Engineer: The target is an archaeal lipoate--protein ligase, possibly just one domain of it: MLGKSVYKVPDGKLLKISLEFQGEKIISVKITGDFFLYPEEGIEAIEKSLSGKKLDRKLIAGEVSRAVQKNSIELFGISAEGIAEGVLLAGGAAK

The starting minibinder is: GKYSHLSKRERRIAIKEIKDRAMEEYAKKNGISVDEAELIAFDEEMFGDFHKFMKKDGYTPEFKELVRDLLKNKRAFENVFGSDDAMYEIFNQ

Folding the sequences together gives this model.
Amino acid sequence: MLGKSVYKVPDGKLLKISLEFQGEKIISVKITGDFFLYPEEGIEAIEKSLSGKKLDRKLIAGEVSRAVQKNSIELFGISAEGIAEGVLLAGGAAK
Amino acid sequence: GKYSHLSKRERRIAIKEIKDRAMEEYAKKNGISVDEAELIAFDEEMFGDFHKFMKKDGYTPEFKELVRDLLKNKRAFENVFGSDDAMYEIFNQ
């Protein structure tokens, strides 16, 4: 299944999520938008950390937080919780 | 150039700050909120309106220098500008 979302993080920036999933399993995620992160390679690390994971808000936020810490990623205008919300919204919008 | 002596991190932040200011100016000139301007700038069908605005004064030689440095990593460029096609709009007239 393929789903997309556009989510404005409260007091933050715009997130655009493209989600491929089957049942409750994330296959792949692409994260774009008006946010900023450094180093820029960090976005791919975050995306890869979500593949194979359950489509669950708490688990997704945890996986993103761990990837951010492990890779020393700086997030500007978004958060692990914001990404989890965007991914869930993409899952709910899937056709 | 003006930004060539900054660290990589500082150059990326400079891009972000220039975009943020341009977004505020676009919103002001069009009588919309910054949030609405952000949605327009990243809408696939309306992305061109932001570029038309930026072409007047926003794509300065200094800004183009920063973006050329970013283009060394196309995924990073795509993250900041929403698509690869933005490269053509920024550097061609």

Analyst: All structures and outcomes here come from computation, not from experiment.

Engineer: True or false: L39R, in the binder's second helix, weakens predicted binding.

Analyst: False, the binder is predicted to become stronger, and this becomes the parent sequence. Leu39 rests against the target's Leu14, which Arg39 only grazes, so the benefit may be indirect. The binder's Lys8 gains a salt bridge to target Glu41, and its Lys16 hydrogen-bonds to the backbone of target Asp34, although its Lys19 stops pairing with Asp34.

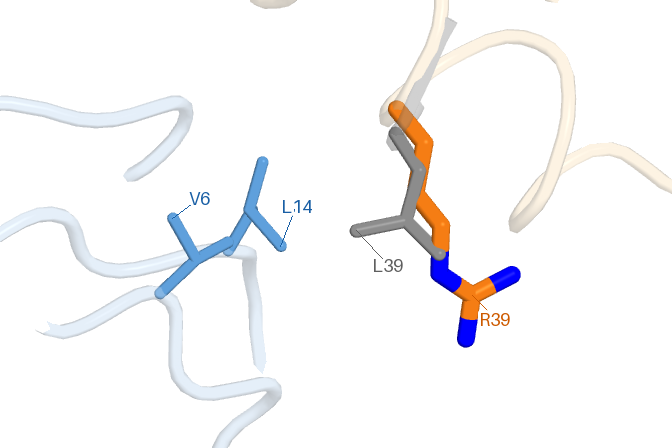
L39R near target Val6 and Leu14, with the old side chain gray, the new one orange and target residues blue. In every panel, a dashed line is a polar contact in that particular model; some don't hold up in repeat predictions, and the text doesn't count them.

Engineer: Compared with the parent sequence, do R9F and R12E in the first helix improve binding?

Analyst: No, predicted binding declines sharply, with no reliable placement on the target. In the parent sequence, both arginines lie against target Tyr38, with Arg9 bridging to target Glu74 and Arg12 to Glu40. Phenylalanine cannot form a salt bridge, and glutamate would probably repel Glu40.

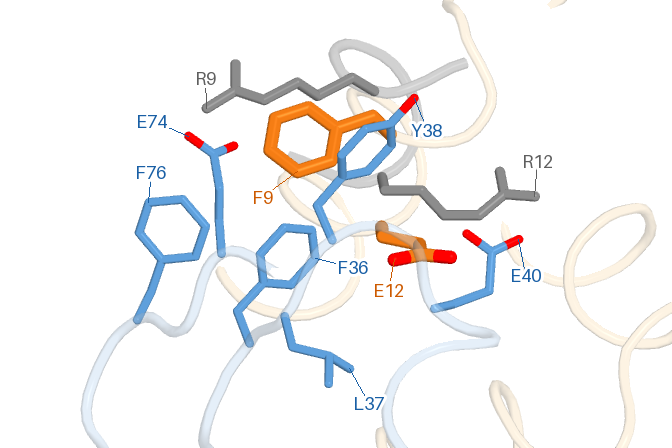
R9F and R12E with target Phe36, Tyr38, Glu40 and Glu74.

Engineer: Do R75V and N79G, in the fifth helix, give better affinity than the parent sequence?

Analyst: No, far poorer predicted affinity, and the binding position becomes uncertain. Arg75 lies along the target's Ile43 and Glu44, pairs with Glu47 and hydrogen-bonds to the Ile31 backbone, while Asn79 touches target Phe35. Valine lacks the reach and charge, and glycine may loosen the helix.

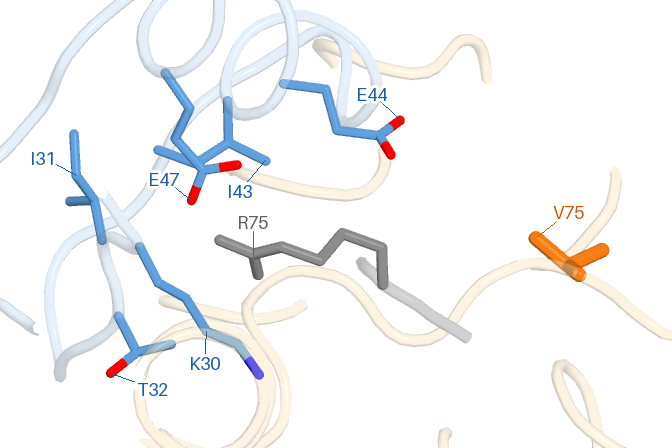
R75V laid onto the parent sequence's pose, near target Ile31, Ile43, Glu44 and Glu47.

Engineer: Which direction does binding move with K8Q and R9K in the first helix?

Analyst: Downward, in the prediction. The binder's Lys8 bridges to target Glu40 and Glu41, whereas neutral Gln8 only hydrogen-bonds to target Tyr38. Lys9 keeps arginine's contacts with Tyr38 and Glu74, so the missing charge at position 8 is the likelier cause, though the two mutations are not separated.

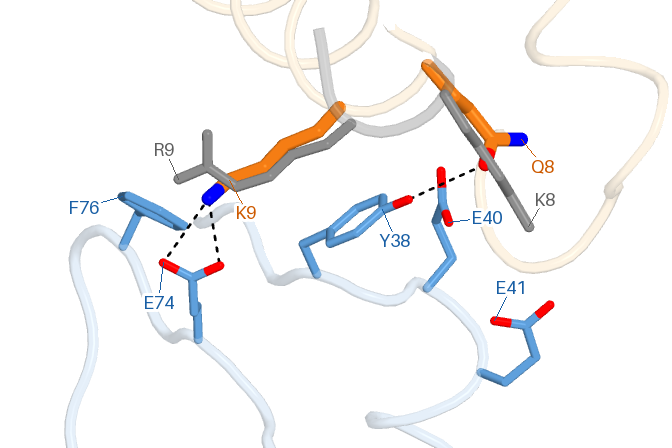
K8Q and R9K with target Tyr38, Glu40, Glu41 and Glu74.

Engineer: Would R12S in the first helix and R75P in the fifth tighten or loosen the grip?

Analyst: Loosen it greatly, the predictions say, leaving no dependable bound arrangement. These mutations remove the arginines that pair with target Glu40 and Glu47. Serine is too short to cover target Phe36 and Tyr38 as Arg12 does, and proline may also distort its helix.

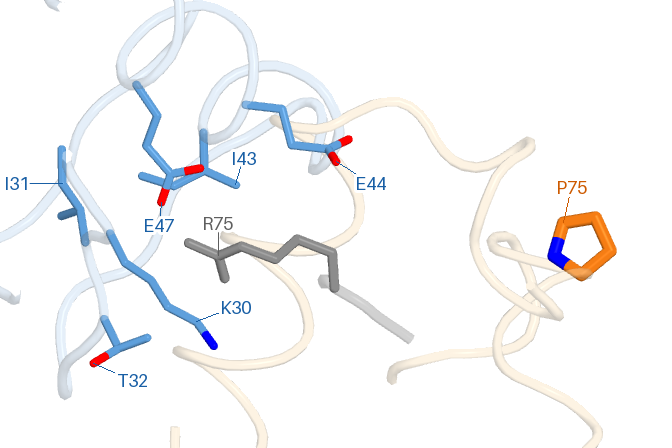
R75P laid onto the parent sequence's pose, near target Ile31, Ile43, Glu44 and Glu47.

Engineer: What is the predicted consequence of F42Y in the second helix and K52E in the third?

Analyst: Improvement. Both carry forward. Tyr42 keeps phenylalanine's contacts with the target's Leu14, Gly33 and Asp34 and its backbone hydrogen bond to target Lys16. It adds hydrogen bonds to Asp34 and the Gly33 backbone, suggesting that a hydroxyl suits this polar spot. Position 52 has no lasting target contact before or after, but a contribution cannot be excluded.

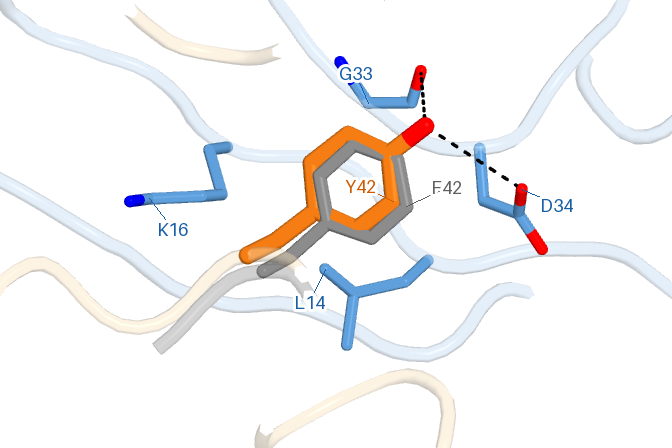
F42Y with target Leu14, Lys16, Gly33 and Asp34.

Engineer: True or false: K8W and D20W, in the first helix, make this a weaker binder.

Analyst: True, it is predicted to be much weaker and cannot be placed with confidence. Replacing Asp20 removes a negative charge near target Asp34, which might help on its own. But tryptophan at position 8 forfeits the salt bridge to target Glu40, and either bulky ring could crowd the interface.

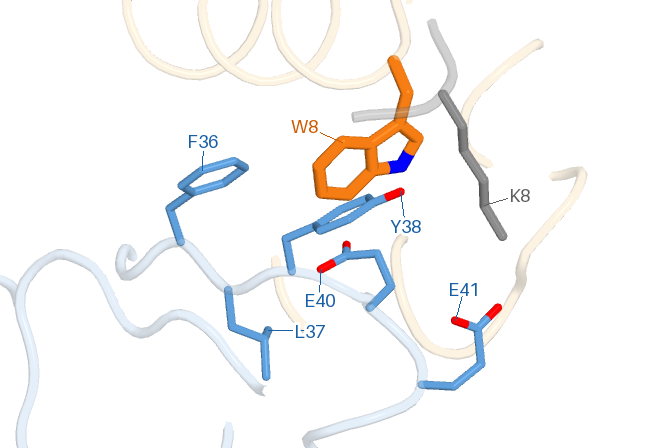
K8W near target Tyr38, Glu40 and Glu41.

Engineer: Does L71I, in the fourth helix, improve on the parent sequence?

Analyst: No, modelled binding declines. Neither side chain steadily touches the target, so direct contacts do not explain it. Elsewhere, the binder's Tyr42 loses its hydrogen bond to target Gly33, and its Lys16 leaves target Phe35. Isoleucine, which branches close to the backbone, may subtly shift the helices.

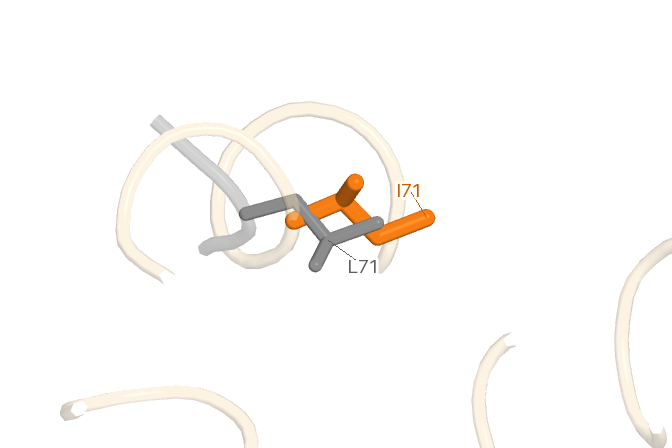
L71I, with no target residue close enough to be drawn.

Engineer: Do R12I in the first helix and N79H in the fifth give better affinity?

Analyst: No, computed affinity is much poorer. His79 preserves asparagine's contacts with target Ile31, Gly33 and Ile43. Ile12 still touches target Phe36 but gives up Tyr38 and the Glu40 salt bridge, making it the stronger suspect. The binder's Lys16 also lets go of target Asp34, and new contacts with Phe36 evidently fail to compensate.

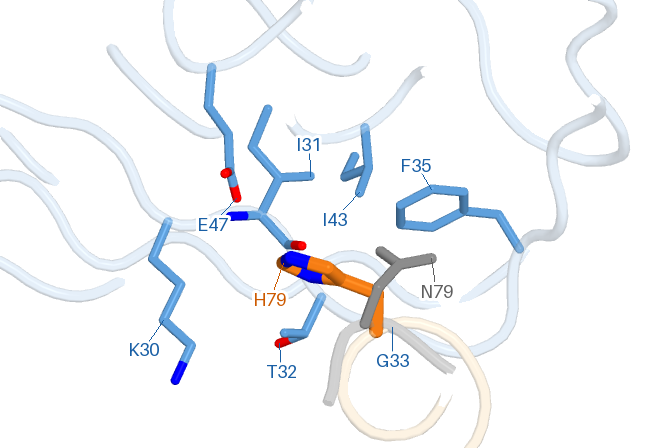
N79H near target Ile31, Gly33, Phe35 and Ile43.

Engineer: Which way does binding move with K8R in the first helix and E78Q in the fifth?

Analyst: Downward, as modelled. Like lysine, Arg8 lies on target Tyr38, and it pairs with Glu40 and Glu41. Neutral Gln78, however, loses glutamate's salt bridge to target Lys30, and neighbouring binder Asn79 loses its hydrogen bonds to the target's backbone. That points toward E78Q without proving it.

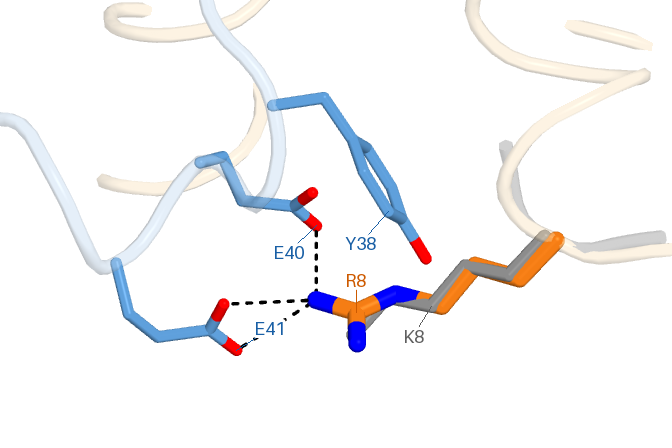
K8R with target Tyr38, Glu40 and Glu41.

Engineer: Would R12K and K19N, in the first helix, tighten or loosen the grip?

Analyst: Loosen it considerably in the model, with no trustworthy docking position. Lys19 only brushes target Asp34, so it has little obvious contact to lose. Lys12 keeps the charge but lacks arginine's flat guanidinium group, which may be needed to meet target Phe36, Tyr38 and Glu40 together.

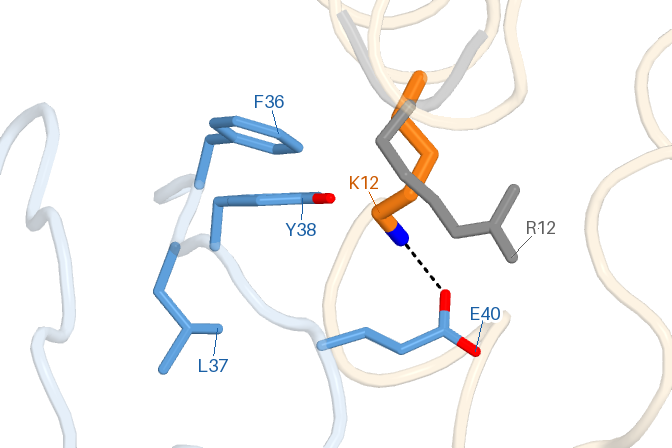
R12K near target Phe36, Tyr38 and Glu40.

Engineer: What is predicted for D20Q and M23Q in the first helix?

Analyst: Decline, and a steep one. Gln20 removes the like-charge pairing with target Asp34, and Gln23 hydrogen-bonds to Asp34 where methionine simply rested against it. Both look helpful, but the binder's Lys16 loses its salt bridge and hydrogen bond to Asp34. Its Lys19 pairs there instead, apparently a poor substitute.

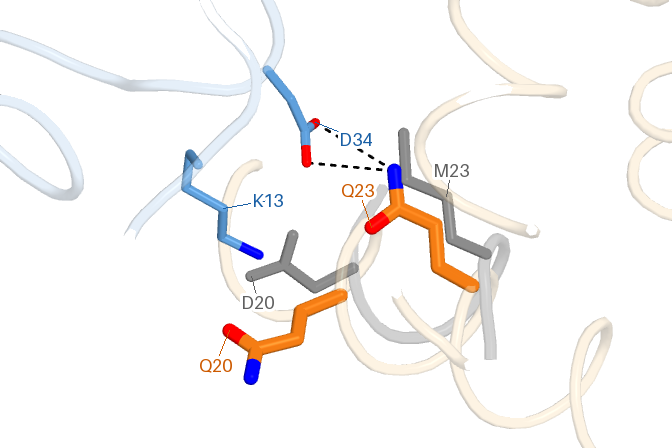
D20Q and M23Q with target Lys13 and Asp34.

Engineer: True or false: K55R in the third helix and V80M in the fifth weaken binding.

Analyst: False, predicted binding strengthens, and both join the parent sequence. Val80 scarcely reaches target Gly33, while the longer, flexible Met80 settles against target Phe36, and binder Asn79 gains contact with target Phe35. Position 55 stays out of steady contact. Extra nonpolar packing is a plausible explanation, though V80M is not tried alone.

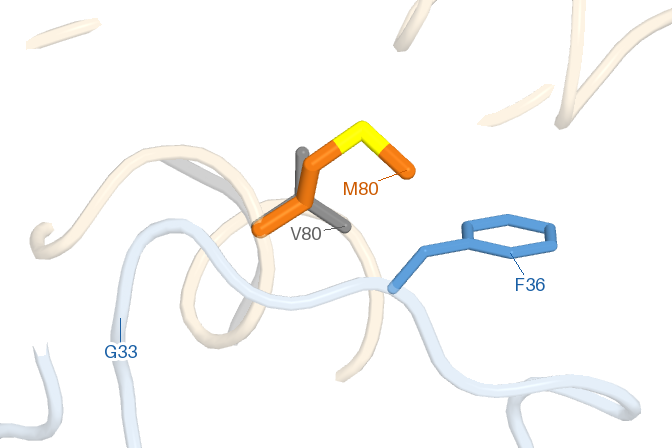
V80M with target Gly33 and Phe36.

Engineer: Does K8E, in the first helix, improve binding over the parent sequence?

Analyst: No, predicted binding falls a long way. Glu8 still lies against target Tyr38 and even hydrogen-bonds to it, but lysine's salt bridges to Glu40 and Glu41 give way to a negative charge beside Glu40. This single mutation is the clearest evidence that the position favors a positive charge.

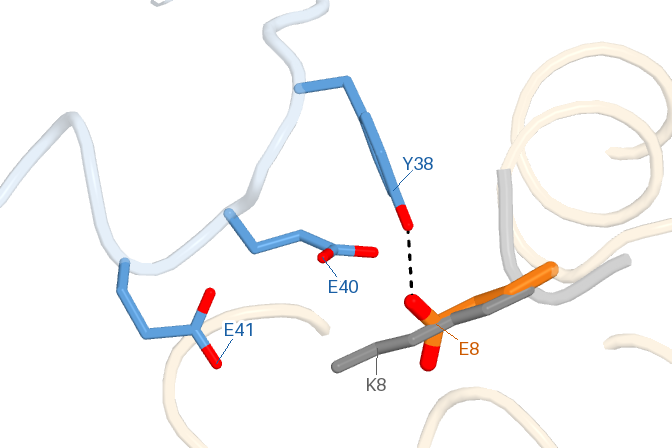
K8E with target Tyr38, Glu40 and Glu41.

Engineer: Do K8L in the first helix and R75F in the fifth give better affinity?

Analyst: No, expected affinity is far poorer, and no convincing complex emerges. Leucine and phenylalanine could in principle cover target Tyr38 and Ile43. Neither can replace the original salt bridges, from binder Lys8 to target Glu40 and Glu41 and from binder Arg75 to target Glu47, which probably explains the loss.

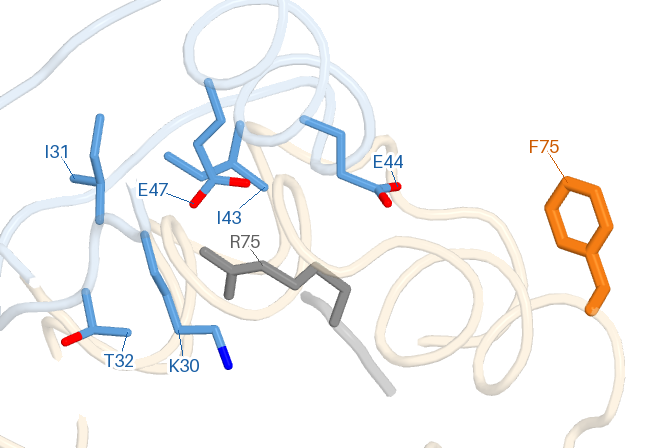
R75F laid onto the parent sequence's pose, near target Ile31, Ile43, Glu44 and Glu47.

Engineer: Which direction does binding move with K16N in the first helix?

Analyst: Steeply downward, by prediction. The binder's Lys16 stretches along target Asp34, Phe35 and Phe36, bonding to both the side chain and backbone of Asp34. Short, neutral Asn16 only skims Phe36. Binder Lys19 again pairs with Asp34 without rescuing the design, so both length and charge seem to matter at position 16.

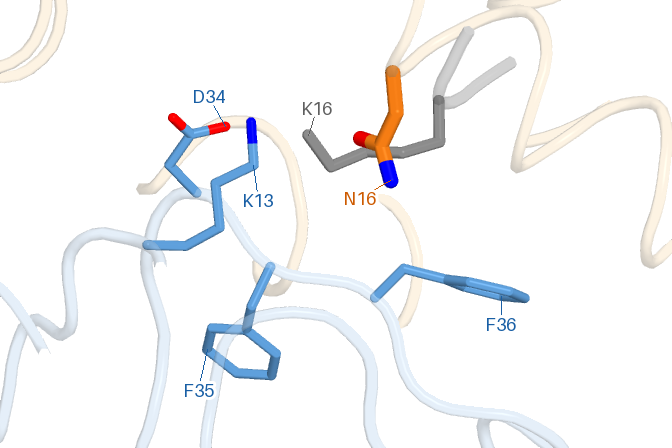
K16N with target Lys13, Asp34, Phe35 and Phe36.

Engineer: Which design is best overall?

Analyst: The one carrying L39R, F42Y, K52E, K55R and V80M, predicted to bind far better than the start: GKYSHLSKRERRIAIKEIKDRAMEEYAKKNGISVDEAERIAYDEEMFGDFHEFMRKDGYTPEFKELVRDLLKNKRAFENMFGSDDAMYEIFNQ

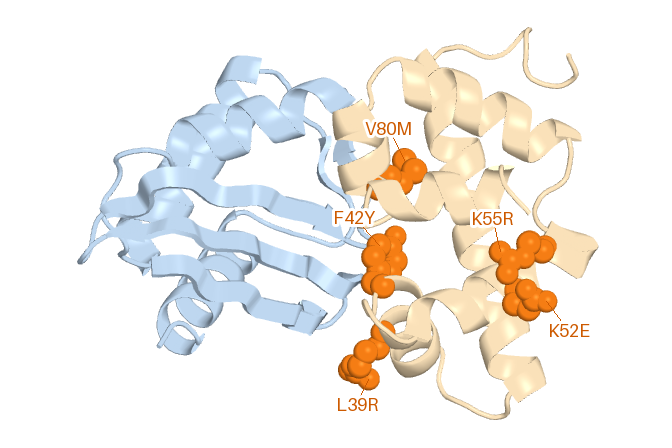
The final complex, with the target pale blue, the binder pale orange and side chains that differ from the start as orange spheres.

Engineer: What does this target want from a binder?

Analyst: The predictions favor long, positive side chains that lie across the target's aromatic and nonpolar residues and end at its acidic ones. On the binder's first helix, Lys8, Arg9 and Arg12 surround target Tyr38 and pair with Glu40, Glu41 and Glu74, while Lys16 holds Asp34. On the fifth, Arg75 reaches target Glu47, Glu78 pairs with Lys30, and Asn79 bonds to the target's backbone. The evidence is most direct for binder positions 8 and 16, since the arginines only change alongside other mutations.

The favored designs also place a tyrosine at binder position 42, hydrogen-bonding to target Gly33 and Asp34, and a methionine at 80 against target Phe36. The predictions argue against neutralizing or reversing the interface's positive charges, trading them for hydrophobic bulk, or disturbing the hold of binder Lys16 on target Asp34. Even conservative swaps deserve caution, including at binder Leu71, away from the interface.